# Reading the interface of a thioredoxin minibinder

The starting design is a 78-residue minibinder that sets three helices and a loop against its target, a thioredoxin family protein from Pseudomonadota.

Target sequence: MTEKAIFYHAGCGVCVDAEQAVADAIDPARYNVESVHLGEAPGRVAEAEAAGVKSVPALVLGGLPYHINFGAPLDALK

Starting design: SELEETEKAYDKYLDKIAKDDPKKAEKAKKKVKKAFKNFKKANAGQPGGGQPTPASKELIKAAAEVIKLMIELEAKQQ

Co-folded model of the target and the binder:
Amino acid sequence: MTEKAIFYHAGCGVCVDAEQAVADAIDPARYNVESVHLGEAPGRVAEAEAAGVKSVPALVLGGLPYHINFGAPLDALK
Amino acid sequence: SELEETEKAYDKYLDKIAKDDPKKAEKAKKKVKKAFKNFKKANAGQPGGGQPTPASKELIKAAAEVIKLMIELEAKQQ
């Protein structure tokens, strides 16, 4: 059974580095990671906020937010 | 501040990991503590600007290690 994880980003340099590190850390047999560009999908900002995301890059996994590098605050993407 | 809140969140994750593997948790905790200290120093107390720096790369590595350990912990609990 594969659990869902969501990686929220905005395409910045630190977001690219964070995406690679997340991909290396996560076993694809256990998690299906969806990558969401909040600059391109601003309608997804509300779900990220509901999950506790305050800035990107961020991973939501197991219902818990992981803020990785504070590249851009979600308020800037609204 | 968002940096302080995130540091506290990682401490909570590390506390959960410590119940399973205190040596891995301690090692990760030292890495996280150092990474946040260096990140705060490099950014003069401000959030990052979205560009990769040595401090941002260090924080990414620390975050990825916590994520990996949390995934391993969740797998053992299932």

All three binder helices gather around the target's F70. Helices 1 and 3 also meet the strand carrying target Y66, helix 3 runs past target D17 and A21, and the loop hydrogen-bonds to the backbone of target G13 and V14.

Every structure and effect on binding here is a computational call, with nothing measured. Each design makes one or two swaps in the template, the best binder so far.

## 1. T6L+S56K

Binder T6, in helix 1, rests on target F70, while the backbone of S56, in helix 3, hydrogen-bonds to target N69. How would you describe the impact of T6L+S56K on binding?

Negative, by prediction, so the template stays. L6 touches target N69 and F70, but K56 loses the hydrogen bond and only grazes target V14. Losing that link to N69 may matter, though neither swap is tested alone.

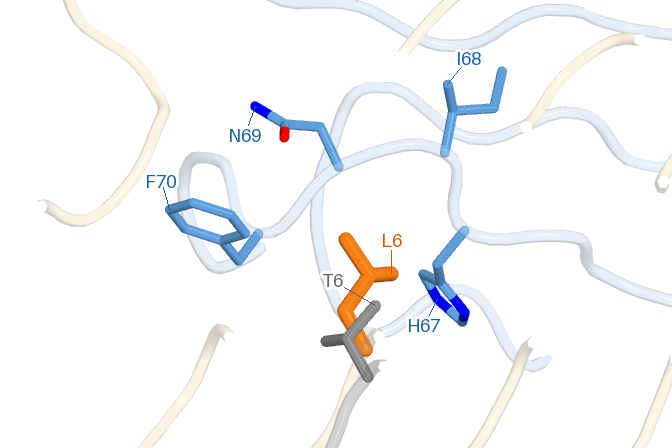
T6L near target H67, I68, N69 and F70, with the old binder laid onto the new pose (old side chain gray, new orange, target blue). Only one of the repeated predictions is pictured each time, with dashes for its possible hydrogen bonds; some don't hold up in repeat predictions, and the text doesn't count them.

## 2. L3P

Binder L3, near the start of helix 1, also leans on target F70. Is L3P predicted to improve on the template?

Yes, and it becomes the new template. P3 keeps that contact, binder E5 gains a salt bridge to target K54, and binder T6 reaches target H67. Proline is often comfortable in a helix's first turn and may help seat this end.

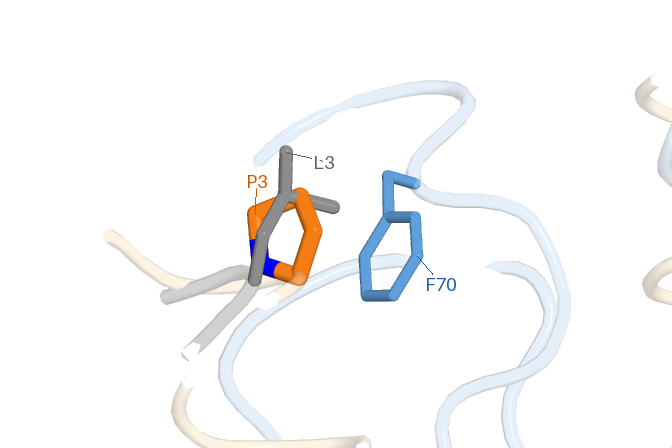
L3P beside target F70.

## 3. S56H+E74Q

In helix 3, binder S56 hydrogen-bonds to target N69, and binder E74 to target Y31. How does S56H+E74Q alter the interaction?

The predicted interaction is about the same, and neither swap is kept. H56 trades the hydrogen bond for packing against target V14 and N69, plausibly an even exchange. Q74 preserves the bond to target Y31 without needing a charge.

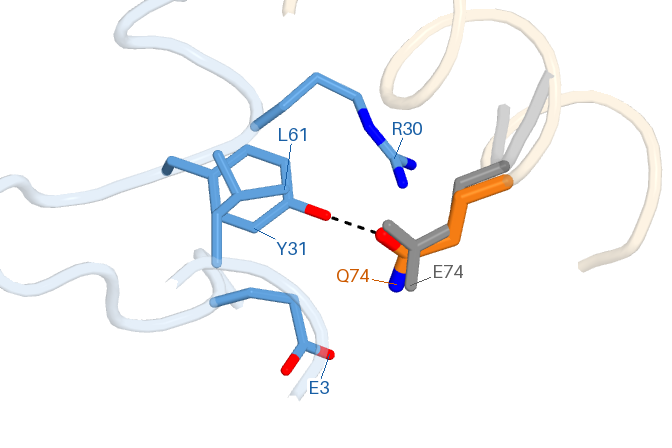
E74Q among target E3, R30, Y31 and L61.

## 4. Y13I+A55D

Binder Y13, in helix 1, lies against target L64 and Y66 and hydrogen-bonds to the backbone of P65. Binder A55, in helix 3, has no lasting contact. What impact does Y13I+A55D have?

A negative one is predicted, and the template stands. I13 retains only target Y66, while D55 finds no partner. The loss of tyrosine's reach and hydroxyl is a likely cause, although the added charge could contribute.

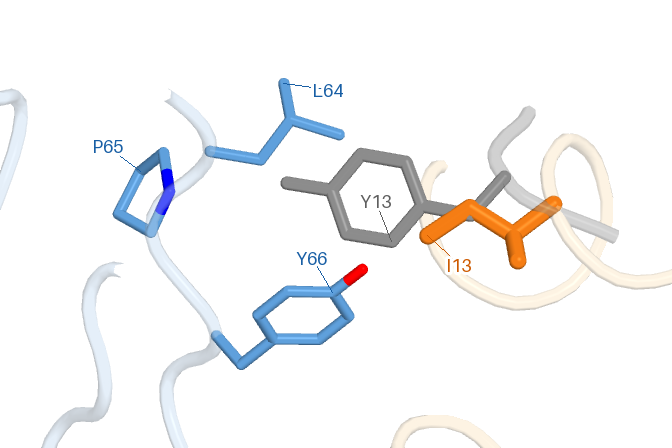
Y13I beside target L64, P65 and Y66.

## 5. G49A+A64M

Binder G49, in the loop, brushes target G71, and A64, in helix 3, just reaches target A21 and A25. Would you expect G49A+A64M to beat the template?

It is a predicted improvement, and both swaps carry forward. M64 spreads over target A21, V22, A25 and I68, while A49 makes no stable contact. Methionine's long, flexible side chain probably fills a hydrophobic patch that alanine leaves open, but the pairing prevents firm credit.

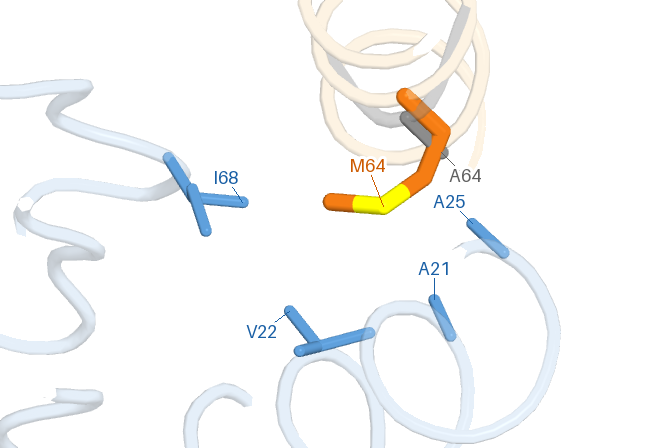
A64M with target A21, V22, A25 and I68.

## 6. G50T

In the binder's loop, G50 forms backbone hydrogen bonds with target G13 and V14. What does G50T do to the interaction?

It leaves the computed interaction essentially unaltered, so G50 stays. T50 adds a contact with target C12 and keeps the hydrogen bonds, presumably because they use only main-chain atoms.

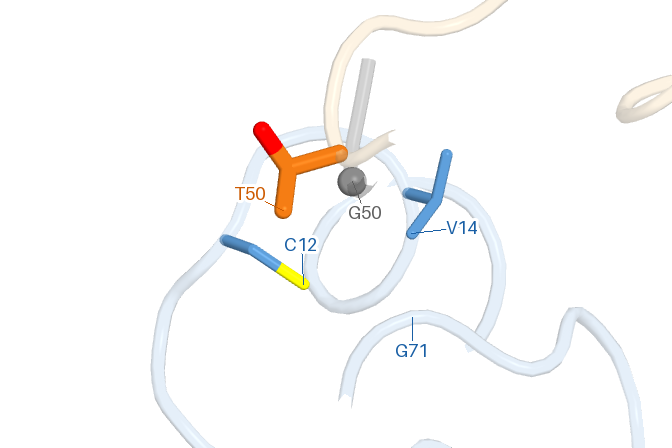
G50T near target C12, V14 and G71.

## 7. F36G

Binder F36, in helix 2, sets its ring against target F70. How would you describe the impact of F36G?

Strongly negative in the prediction, and the swap is dropped. G36 has no sustained contact, and distant contacts go too, including binder I71 with target I26. Glycine probably both empties the space beside target F70 and loosens the helix.

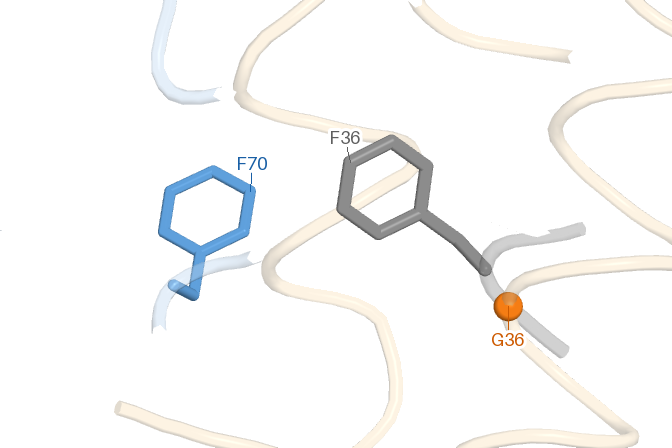
F36G beside target F70.

## 8. I60Y+I71T

Along helix 3, binder I60 touches target D17, A18, I68 and N69, while binder I71 touches target I26, Y31 and L61. Is I60Y+I71T an improvement?

No, it is a predicted step backward, and the template holds. Y60 touches only target D17 and A21, and binder K57 loses its salt bridge to that aspartate. T71 gains a backbone hydrogen bond to target R30 but loses target I26. A bulky ring and a small polar group may each fit less well than isoleucine.

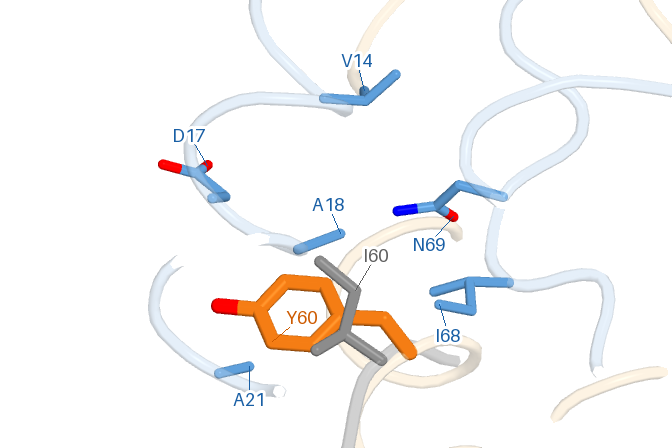
I60Y among target D17, A18, A21, I68 and N69.

## 9. P47T

Binder P47, in the loop, only skims target F70. How does P47T change the interaction?

Hardly at all, by prediction, and P47 remains. T47 makes no consistent contact, which suggests that this position lies outside the working interface.

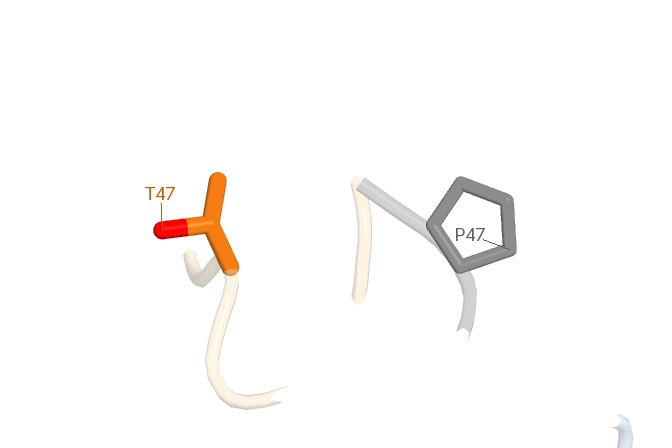
P47T, with the old binder laid onto the new pose and no target residue near enough to draw.

## 10. G48H+G50P

Both of these binder loop glycines make backbone hydrogen bonds, G48 with target F70 and G50 with target G13 and V14. What is the impact of G48H+G50P?

Positive, the prediction says, and this becomes the template. H48 lies against target F70, A72 and P73, while binder A49 takes over the backbone bond to F70. P50 keeps its position's hydrogen bonds and touches target C12. The ring's added surface and a stiffer loop could both help, in shares that remain unknown.

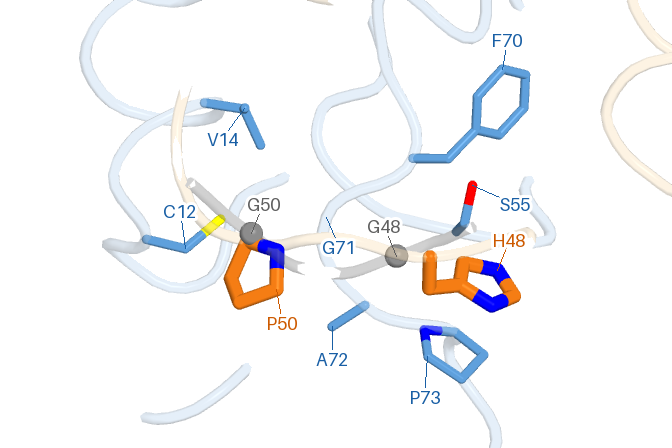
G48H+G50P with target C12, V14, F70, A72 and P73.

## 11. F36V+F39D

Binder F36 and F39 both press on target F70 from helix 2. Does F36V+F39D improve on the template?

No, it is predicted to be a large step backward and is discarded. Neither V36 nor D39 holds a target contact, and binder E2 loses target K54 and S55. Valine is probably too short, and charged aspartate poorly suited, to enclose an aromatic ring.

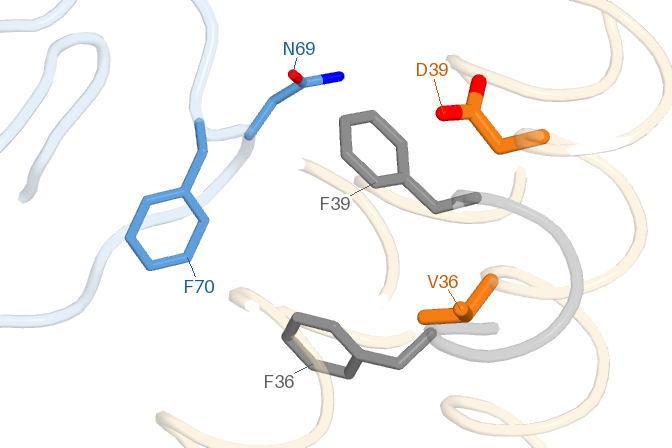
F36V+F39D near target N69 and F70.

## 12. H48W

In the loop, binder H48 covers target F70, A72 and P73. How does H48W alter the interaction?

The modelled interaction stays about level, so H48 is retained. W48 adds target S55, but binder E2 loses its hydrogen bonds to that serine. The larger ring's gains may be cancelled by such losses.

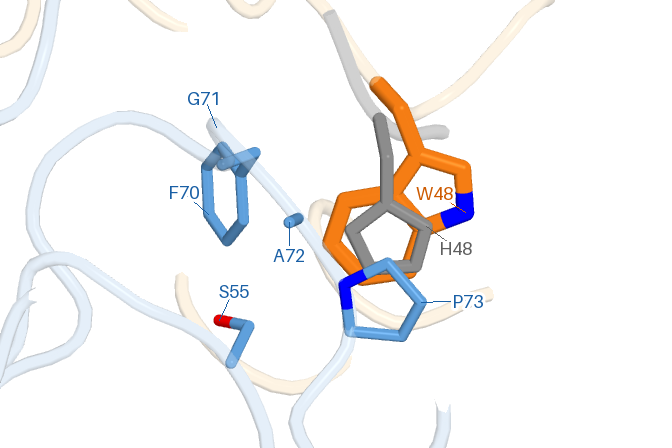
H48W with target S55, F70, G71, A72 and P73.

## 13. E5H+L59K

Binder E5, in helix 1, now only grazes target K54, while binder L59, in helix 3, sits against target F70. How would you describe the impact of E5H+L59K?

Strongly negative, as computed, and the template is unchanged. The prediction cannot place this binder reliably, so its contacts offer no explanation. Burying lysine's charge beside target F70 is a plausible problem, but E5H cannot be excluded.

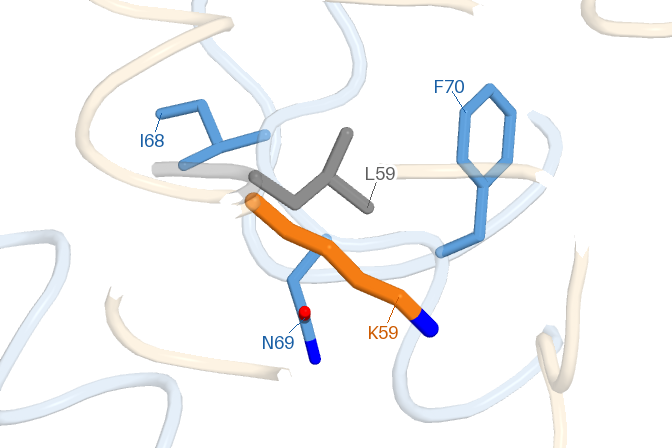
L59K with target I68, N69 and F70.

## 14. I60L+A63G

In helix 3, binder I60 touches target D17 and I68, and binder A63 also meets target I68. Is I60L+A63G predicted to be an improvement?

No, it fares far worse and is set aside. L60 touches target D17, A18 and A21, and neither new residue holds target I68. Side-chain shape may matter here, and glycine may also weaken the helix.

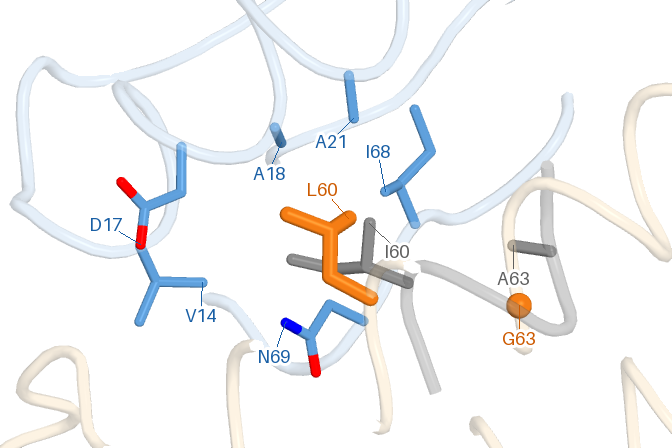
I60L+A63G among target D17, A18, A21 and I68.

## 15. P47I

Binder P47 still makes only glancing contact with target F70 from the loop. What does P47I do to the interaction?

The predicted interaction is virtually unaltered, and the template stays. I47 merely skims the same ring. As with threonine, the side chain seems too peripheral to matter.

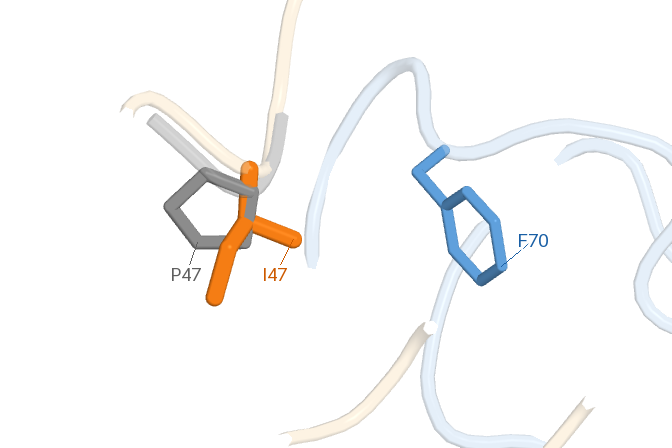
P47I beside target F70.

## 16. S56L+E74V

In helix 3, binder S56 has its backbone bond to target N69, while binder E74 now lightly brushes target Y31, L61 and G62. What impact does S56L+E74V have?

A strongly negative one is predicted, so neither swap survives. L56 touches target V14 but loses N69, V74 meets target L64, and binder E2 loses target K54 and S55. Lysine at 56 also loses target N69, whereas the tolerated histidine stays in touch. That contact may therefore matter, though each case involves a second swap.

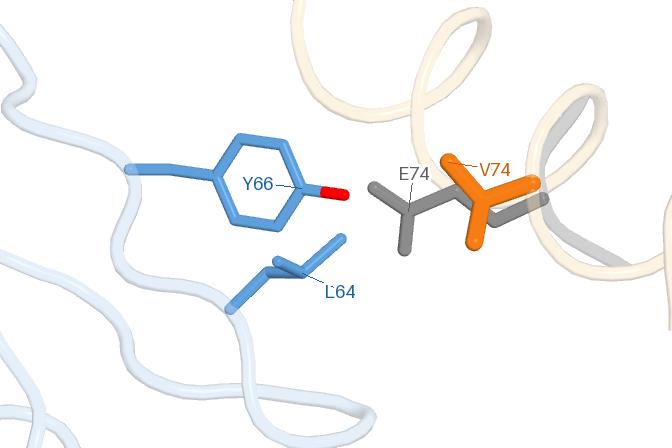
E74V near target L64 and Y66, with the old binder laid onto the new pose.

## 17. P3I+H48Y

Binder P3, in helix 1, touches target F70, and H48, in the loop, covers target F70, A72 and P73. Would you expect P3I+H48Y to improve on the template?

The two are predicted to be roughly equal, and the template is kept. I3 still touches target F70, while Y48 adds target S55 and G71. Together with H48W, this suggests that a ring larger than histidine's adds little, and proline may not be the only good choice at position 3.

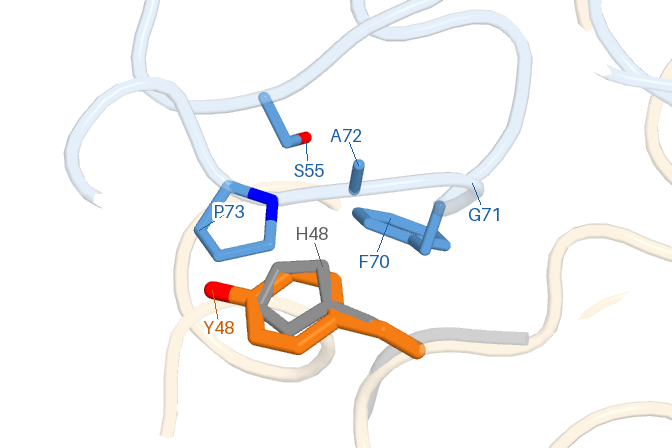
H48Y with target S55, F70, G71, A72 and P73.

## What this target wants from a binder

The best binder is design 10, which carries L3P+G48H+G49A+G50P+A64M. It is predicted to be far better than the start, and its interface is modelled with confidence.

Final design: SEPEETEKAYDKYLDKIAKDDPKKAEKAKKKVKKAFKNFKKANAGQPHAPQPTPASKELIKAAMEVIKLMIELEAKQQ

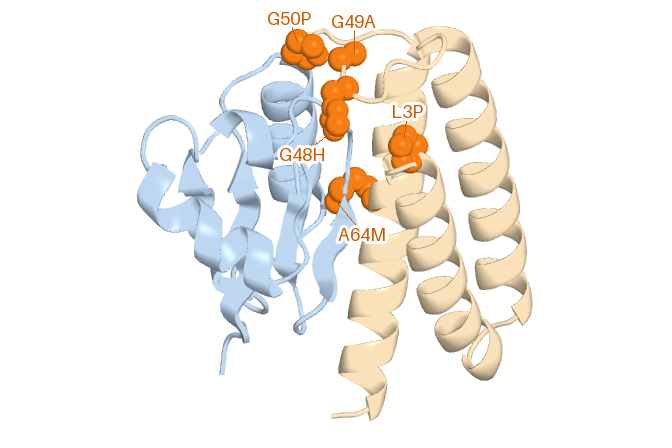
The whole final complex, with the target pale blue, the binder pale orange and the side chains that differ from the start as orange spheres.

Above all, the predictions favor a hydrophobic enclosure for target F70, built from binder F36, F39 and L59. The evidence is clearest for F36, which is tested alone. Designs that shrink these side chains or introduce charge among them fare far worse.

Along binder helix 3, the predictions favor closely fitted nonpolar side chains: I60 and A63 against target I68, M64 over target A21 and V22, and I71 against target I26, Y31 and L61. They also favor keeping binder Y13 on the target's strand and position 56 in touch with target N69. These preferences come from paired swaps and are less certain.

In the binder's loop, the favored arrangement is a ring at 48 over target F70, A72 and P73, with backbone hydrogen bonds from position 50 to target G13 and V14. Position 47 is tolerant, and in helix 1 proline outperforms leucine at 3. The predictions argue against glycine within the contacting helices, and against giving up central packing for extra contacts at the rim.